Tuning a nanobody against an aldolase

The target is an aldolase from Alphaproteobacteria.

Target sequence: MTTFDKREQGFEAKFAHDEELMFKAAARSNKLLGLWAAGELGLSGDAAAAYATKLVTDGLANQTMDETINKVSSDLAEKGISREQIAQKMQECLHQALGQLEVASRQA

Starting nanobody, numbered sequentially along the chain: QLQLVESGGGLVQAGGSMRLSCAASGSIFLLVMGWHRQAPGKQRELVAAISSLRTAEDDSVKGRFTISRDNTKNTVYLQMNSLKVEDTAVYYCARLSYLPGRKDYWGQGTQVTVSS

Folding the sequences together gives this model.
């Protein structure tokens, strides 16, 4: 079943673009969050990069933002960092990711 | 899985107003959300959509209906003003996807009945 008829074609184009941008922002945000979390775990070098890459690849598969926050919260449970603090950090990472994507768009 | 629950429907006289709510079980910040409606004997049609970047309402309801959301409550709203009998339908909240491999999620619907 299609979710649109012919009158809805303008909706489709605009919201397809928005969904693509938010998908890219989420992937970049997961990388930023992963690097931060790896630092909190005491990881460095290749181990930190691997941790961050796994958050990105899991998010590309079928992860929601809540699943990412849950994963990082579980990993940081012993560090005294609350789920709420991690959710806030994720929002900061999303803001940063959207800003980075805006710069890339201008240079294209 | 994302669960969507609509509320706020009911009976209203033509010319009246009503606000529908859609509570999501998880974050909607990254999602495209929408309201659809299905009148008896008709196909389900998109009424309005919202993302973090924009809103849009179908031409048949523009100026009368407004979609909005509250990301902190993971809730989407549909404000319906100047209701007409032809607005009578079951209204469904949906998470919509326009990317390959992603699935739409639907609520169970809430009935809106507009009497003359």
């Amino acid at each position: 079943m299609t979710t649109f008829d012919k009158r809805e074609q303008g909706f489709e184009a605009k919201f397809a673009h928005d969904e693509e941008l938010m998908f890219k922002a989420a992937a970049r945000s997961n990388k930023l969050l992963g690097l931060w979390a790896a630092g909190e775990l005491g990881l460095s070098g290749d181990a930190a990069a691997a941790y961050a890459t796994k958050l990105v690849t899991d998010g590309l598969a079928n992860q929601t933002m809540d699943e990412t926050i849950n994963k990082v919260s579980s990993d940081l449970a012993e560090k005294g960092i609350s789920r709420e603090q991690i959710a806030q950090k994720m929002q900061e990472c999303l803001h940063q990711a959207l800003g980075q994507l805006e710069v890339a768009s201008r240079q294209a | 899985q994302l669960q969507l629950v609509e509320s706020g429907g009911g009976l209203v006289q033509a010319g009246g107003s009503m606000r529908l709510s859609c509570a999501a079980s998880g974050s909607i910040f990254l999602l495209v959300m929408g309201w659809h409606r299905q009148a008896p004997g008709k196909q389900r049609e998109l009424v309005a959509a919202i993302s973090s970047l924009r809103t849009a309402e179908d031409d048949s309801v523009k100026g009368r209906f407004t979609i909005s959301r509250d990301n902190t409550k993971n809730t989407v709203y549909l404000q319906m003003n100047s209701l007409k009998v032809e607005d009578t339908a079951v209204y469904y909240c949906a998470r919509l996807s326009y990317l390959p491999g992603r699935k739409d999620y639907w609520g169970q619907g809430t009935q809106v009945t507009v009497s003359s």

All structures and effects of sequence changes described here are inferred from computer predictions, not measured.

Round 1 makes the replacements F29R+L30K+L53P in the starting nanobody, the initial baseline. In CDR1, F29 and L30 rest against target M22, with F29 also reaching target L94; in CDR2, L53 meets target D18. Predicted affinity falls sharply, and the model cannot place the variant reliably. Positive charges may suit this greasy patch poorly, and proline could distort CDR2, but these effects cannot be separated.

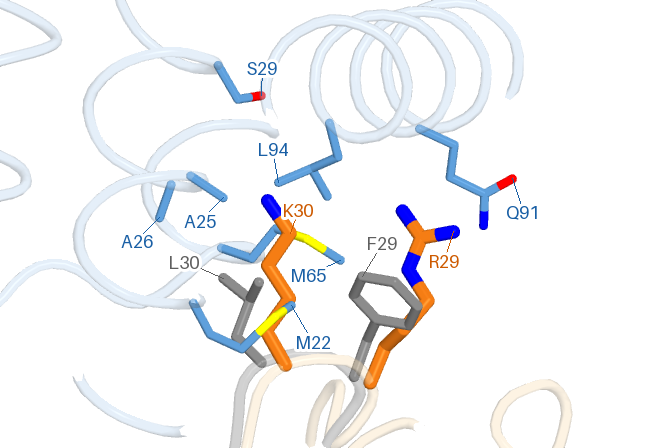
L30K and F29R, laid onto the earlier pose near target M22, M65 and L94, with old side chains gray, new ones orange and target residues blue. Only one of the repeated predictions is pictured each time, with dashes for its possible hydrogen bonds; the text follows the consensus of the predictions, so the two can differ.

Round 2 tries L30Y+D104N. Binder L30 contacts target M22, while D104 in CDR3 only grazes target T3. Predicted affinity is about the same, so the baseline stays. The tyrosine spreads over target M22, A26, M65 and L94 and hydrogen-bonds to target S29, but binder L99 leaves target F23. Added contacts need not add up to a gain.

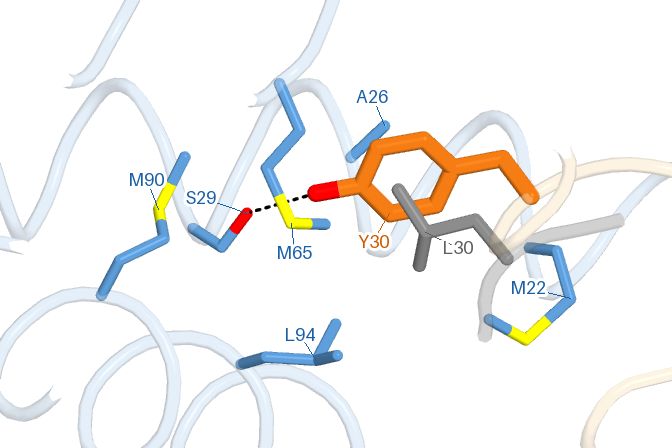
L30Y beside target M22, A26, S29, M65 and L94.

Round 3 brings A56G+L96V+K103L. A56 in CDR2 lies against target F11 and F15; in CDR3, L96 brushes target T3 and E19, and K103 has no steady partner. The combination is predicted to boost binding and becomes the baseline. The new residues hardly engage the target, but binder L46 and Y98 gain a contact and a hydrogen bond, respectively, with target E12. The benefit may be indirect, arising from how the loops settle.

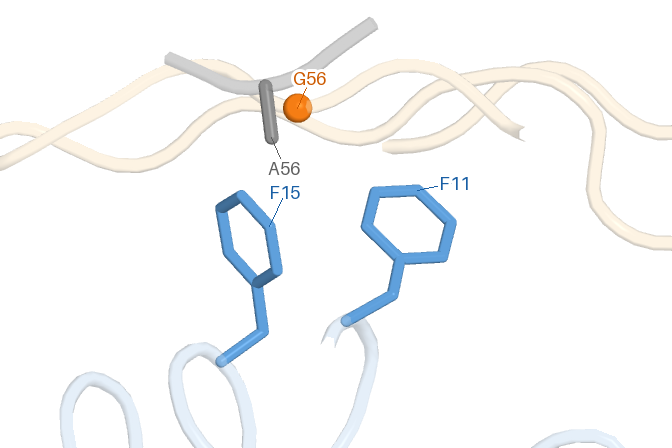
A56G next to target F11 and F15.

Round 4 tests A49F+L99R. A49 in CDR2 touches target F15, and L99 in CDR3 lies along target E19, E20 and F23. Computed binding holds roughly level, and neither replacement is kept. The phenylalanine covers target F11, K14 and F15, while the arginine retains only target F23 and forms no salt bridge with the glutamates. A gain at one site could be cancelling a loss at the other.

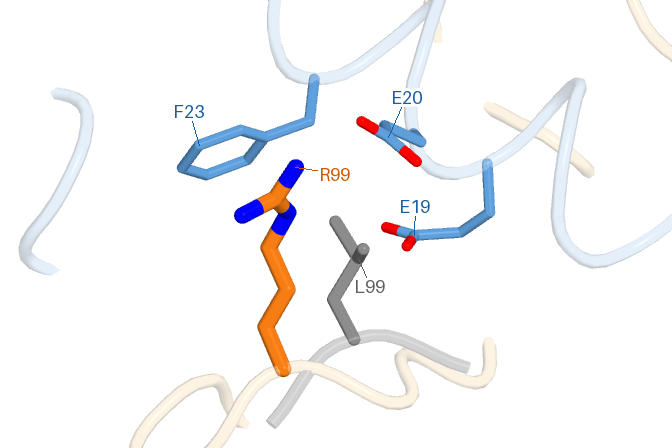
L99R with target E19, E20 and F23.

Round 5 introduces S51R+R102L. S51 in CDR2 sits against target F15 and hydrogen-bonds to target D18, and R102 in CDR3 leans on target F23. By the model, this variant is much less likely to bind, and no reliable arrangement emerges. Arginine beside an aspartate looks attractive, but may not fit where serine does. The loss of binder R102 could also contribute.

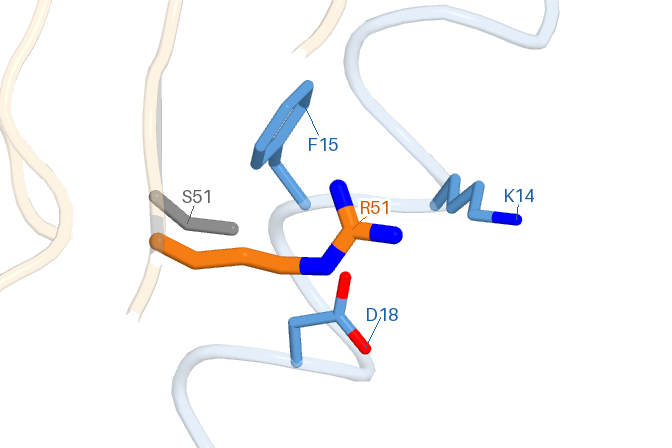
S51R near target K14, F15 and D18.

Round 6 combines L30F+A49V+D58L. In this baseline, binder L30 contacts target M65 and L94, A49 meets target F15, and D58 in CDR2 skims target F11. Predicted affinity is lower. The phenylalanine adds target M22 and A26 and the valine adds target F11, yet the nanobody shifts and loses hydrogen bonds to target D66 and E12. Extra bulk may be displacing useful polar contacts.

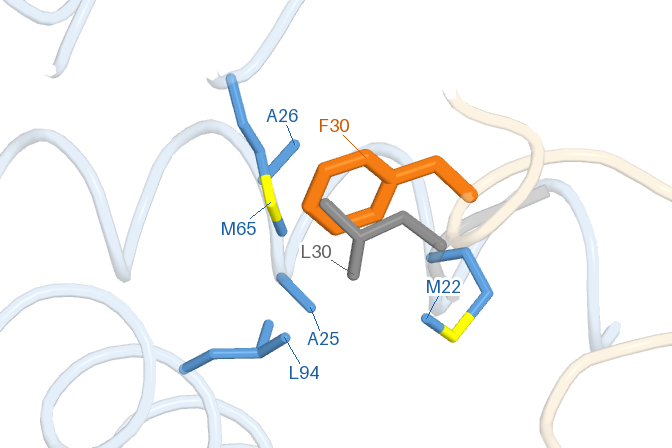
L30F among target M22, A26, M65 and L94.

Round 7 makes A49I+E57F+L99H. Binder A49 touches target F15, E57 in CDR2 grazes target F11, and L99 contacts target E19, E20 and F23. Computed binding goes down. The isoleucine gains target F11, but the phenylalanine stays peripheral, and the histidine loses target F23 and only brushes the glutamates. Giving up the leucine's hydrophobic contact is one plausible cost.

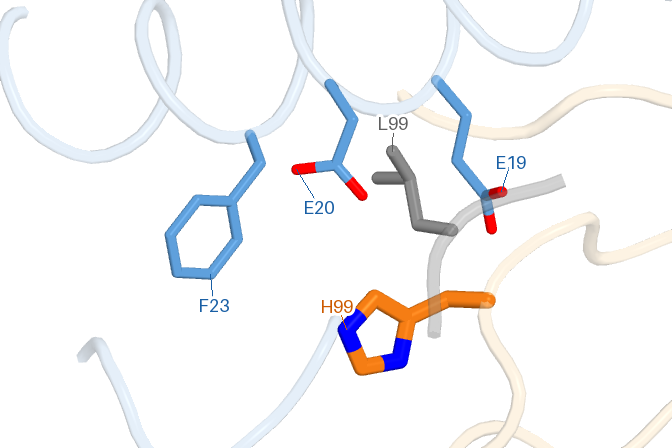
L99H beside target E19, E20 and F23.

Round 8 tries V32M+S97K. V32 in CDR1 rests on target F15 and E19, and S97 in CDR3 hydrogen-bonds to that same glutamate. The pair is predicted to diminish binding. The methionine adds target D18, but the lysine scarcely reaches target E19 and makes no salt bridge. A short, well-placed hydroxyl may serve better here than a long, flexible side chain of complementary charge.

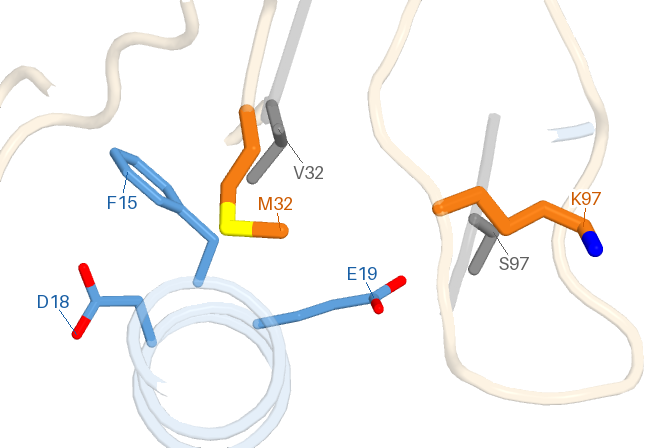
V32M and S97K with target F15, D18 and E19.

Round 9 tests V96Y+S97A. Binder V96 lightly touches target E19, the hydrogen-bond partner of binder S97. Predicted affinity falls. The tyrosine reaches target T3 and F4, the alanine cannot supply the serine's hydrogen bond, and the nanobody shifts. This again suggests that the hydroxyl matters, although the bulky neighbor could also be responsible.

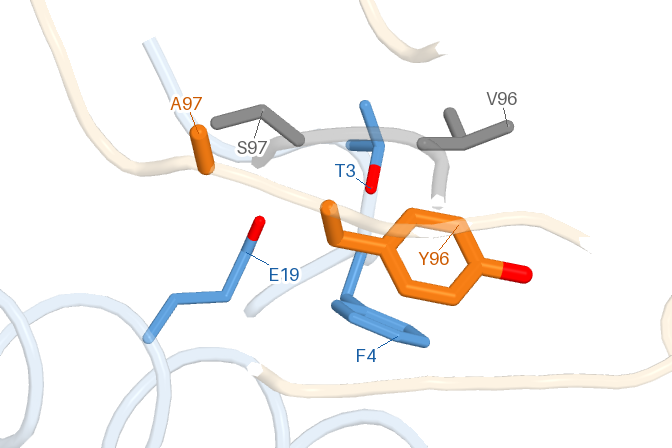
V96Y and S97A near target T3, F4 and E19.

Round 10 brings S51G+E57R. Binder S51 contacts target F15 and hydrogen-bonds to target D18, while E57 skims target F11. Predicted affinity is far lower. The glycine loses the bond, and the arginine finds no firm partner. With both larger and smaller residues faring badly at position 51, serine seems to offer a suitable size and polarity, though neither replacement is tested alone.

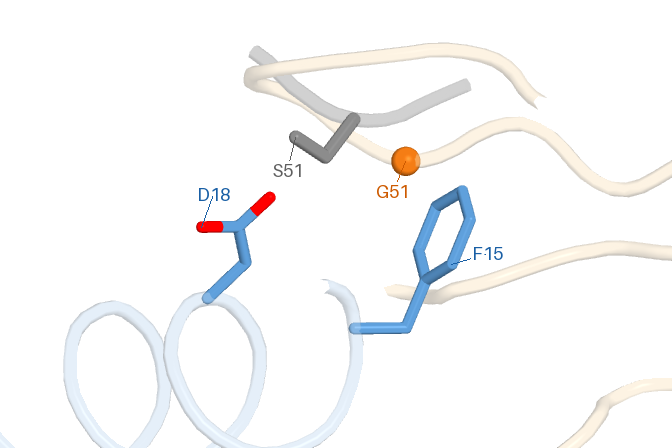
S51G next to target F15 and D18.

Round 11 pairs L30F+I50R. Binder L30 lies against target M65 and L94, and I50 in CDR2 just brushes target F15. The variant is less likely to bind, by the model. The phenylalanine again adds target M22 and A26, and the arginine remains marginal to the interface. These contacts do not explain the decline.

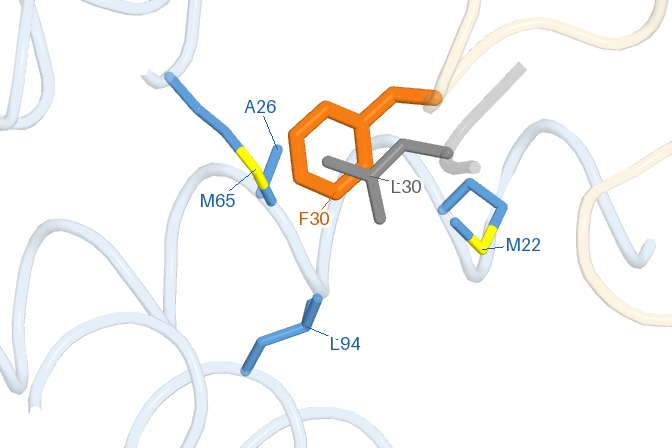
L30F with target M22, A26, M65 and L94.

Round 12 makes L30Y+E57Y, changing the leucine on target M65 and L94 and the glutamate near target F11. Computed binding goes down, leaving the round 3 design as the baseline. Binder Y30 repeats its round 2 contacts, Y57 hardly engages, and framework L46 loses target E12. The cause is unclear, but no variant with a ring at position 30 has improved on its baseline.

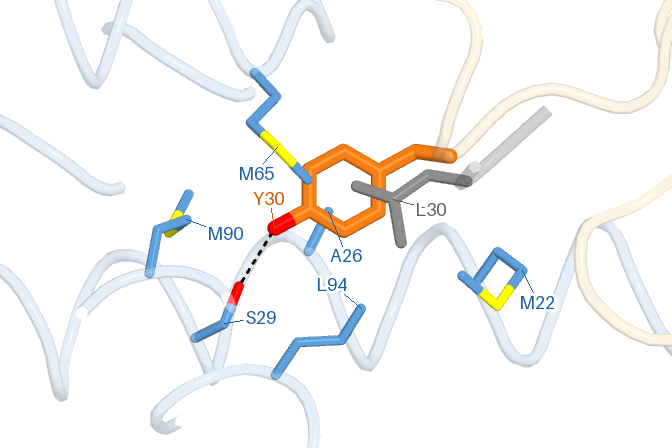
L30Y among target M22, A26, S29, M65 and L94.

Round 13 tries S27H+V96I. S27 in CDR1 makes a backbone hydrogen bond to target D66, and binder V96 grazes target E19. Predicted affinity rises, and both replacements enter the baseline. The histidine keeps the backbone bond, adds a side-chain bond to the same aspartate and contacts target M65; the isoleucine remains marginal. Binder R95, R102 and L103 also gain hydrogen bonds to the target loop at N62 and Q63. Firmer anchoring in this region probably helps.

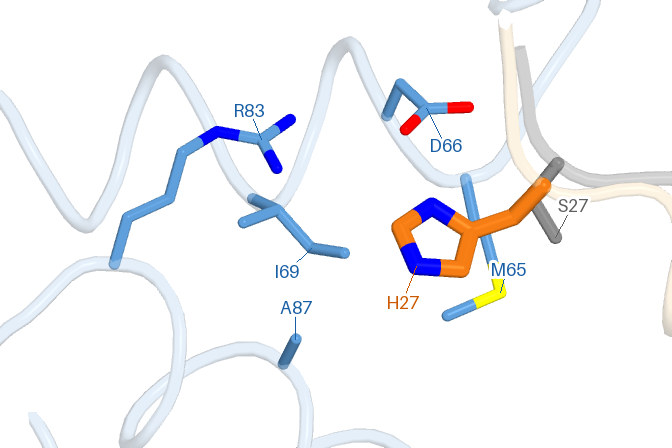
S27H beside target M65, D66, I69 and A87.

Round 14 tests Y98I+L103T in CDR3. Y98 spans target R7, E12, F15 and A16 and hydrogen-bonds to that glutamate, while the L103 backbone bonds to target Q63. Predicted affinity is lower. The isoleucine retains only target A16 and a backbone bond to target E19, and both binder T103 and R95 lack the bonds to target Q63. Losing either the broad aromatic contact or the hold on the loop could account for this.

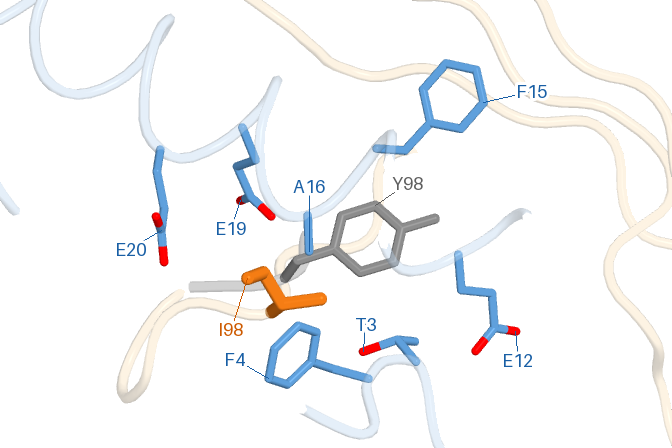
Y98I near target E12, F15, A16 and E19.

Round 15 introduces L30G+A49F. Binder L30 now touches target M22, M65 and L94, and A49 meets only target F15. Computed binding goes up, making this the baseline. The new ring covers target F11, K14, F15 and D18. The glycine gives up most contact, but binder F29 gains target M65 and M90, and binder H27 gains target I69. Removing a side chain may let its neighbors settle while the phenylalanine fills space elsewhere. A49F brought no net gain in round 4, so its context appears to matter.

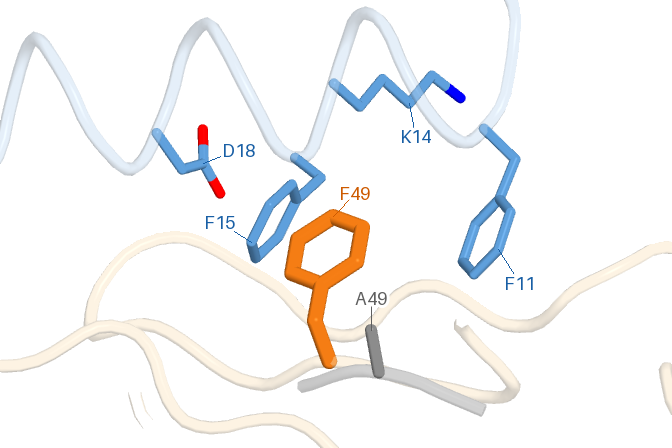
A49F with target F11, K14, F15 and D18.

Round 16 makes H27S+F49A, restoring two starting residues. Binder H27 engages target D66, I69 and A87, and F49 covers target F11, K14, F15 and D18. Predicted affinity falls steeply. The serine merely skims target T64, and the alanine keeps only target F15. Binder G30 is still present, so it seems insufficient without at least one of these larger side chains.

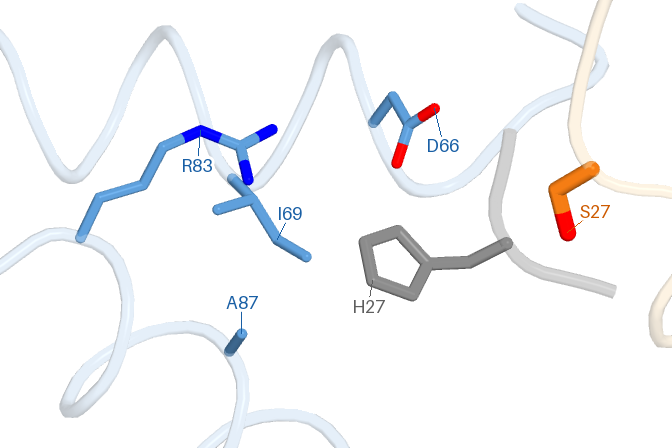
H27S near target D66, I69, R83 and A87.

Round 17 combines F29V+G101L+L103T. Binder F29 nestles among target M65, M90, Q91 and L94, while G101 and L103 in CDR3 make backbone hydrogen bonds to target Q63. The set is predicted to diminish binding greatly, and the model finds no trustworthy placement. Valine may underfill the hydrophobic patch, and replacing the glycine could block the loop shape that those bonds require.

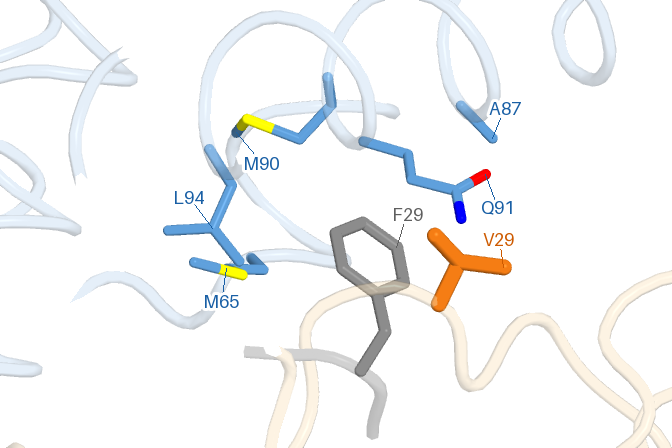
F29V among target M65, M90, Q91 and L94.

Round 18 tries G30L+L103Y. Binder G30 lightly touches target M22, M65 and L94, and L103 rests against and bonds to target Q63. By the model, the variant is far less likely to bind. The nanobody shifts: the leucine contacts target L94, the tyrosine ends up grazing target F15, and binder H27 loses contacts with target D66 and I69. Either enlargement might crowd the fit, even though earlier baselines accommodate L30.

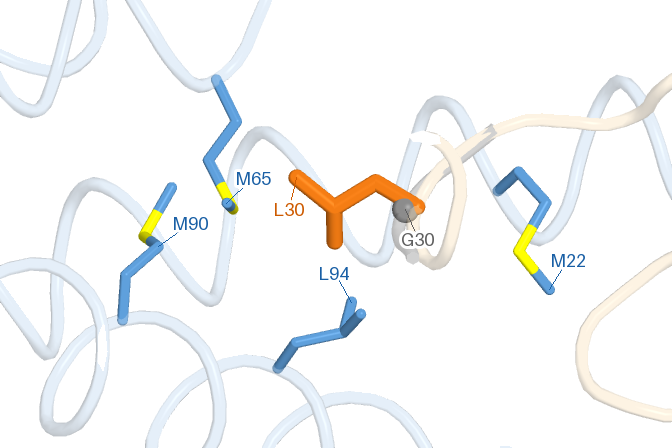
G30L beside target M22, M65, M90 and L94.

Round 19 tests F49M+Y105R. Binder F49 lies across target F11, K14, F15 and D18, and Y105 in CDR3 leans on target Q63. Computed binding goes down sharply. The methionine keeps only the two target phenylalanines, the arginine has no steady partner, and the nanobody moves, costing binder H27 and F29 some contacts. Flat rings may support this arrangement better than flexible chains.

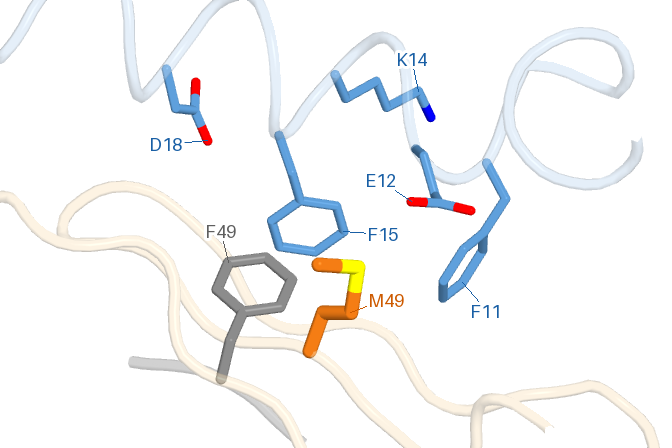
F49M with target F11, K14, F15 and D18.

The best design overall is the round 15 baseline, whose predicted affinity is far higher than that of the starting nanobody. It carries S27H+L30G+A49F+A56G+L96I+K103L.

Final sequence: QLQLVESGGGLVQAGGSMRLSCAASGHIFGLVMGWHRQAPGKQRELVAFISSLRTGEDDSVKGRFTISRDNTKNTVYLQMNSLKVEDTAVYYCARISYLPGRLDYWGQGTQVTVSS

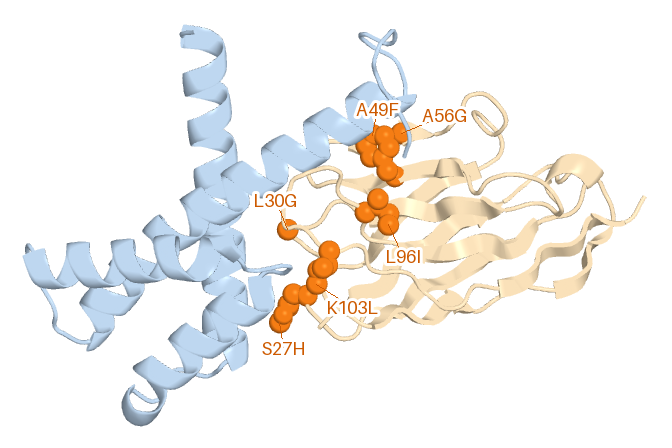
The final complex, with the target pale blue, the binder pale orange and side chains that differ from the start shown as orange spheres.

The predictions favor a binder that holds two neighboring regions of this target. Along the target helix from F11 to F23, they favor an aromatic ring at binder position 49 against target F11 and F15, and small hydrogen-bonding serines at binder positions 51 and 97 for target D18 and E19. Binder R54 adds a salt bridge to target D18, while binder V32, Y98 and L99 supply nonpolar contact.

In the second region, they favor a histidine at binder position 27 bonding to target D66, and a phenylalanine at binder position 29 against target M65, M90 and L94, with glycine beside it apparently leaving room. CDR3 holds the target loop at N62 and Q63 through backbone-mediated hydrogen bonds involving binder R95, G101, R102 and L103, supported by the ring of binder Y105.

The predictions give no support to bulky residues at binder position 30, positive charges facing the hydrophobic patch, or long basic side chains in place of the two serines. Because every round changes several residues together, these preferences are inferences about combinations, and each new contact must be weighed against what is lost elsewhere.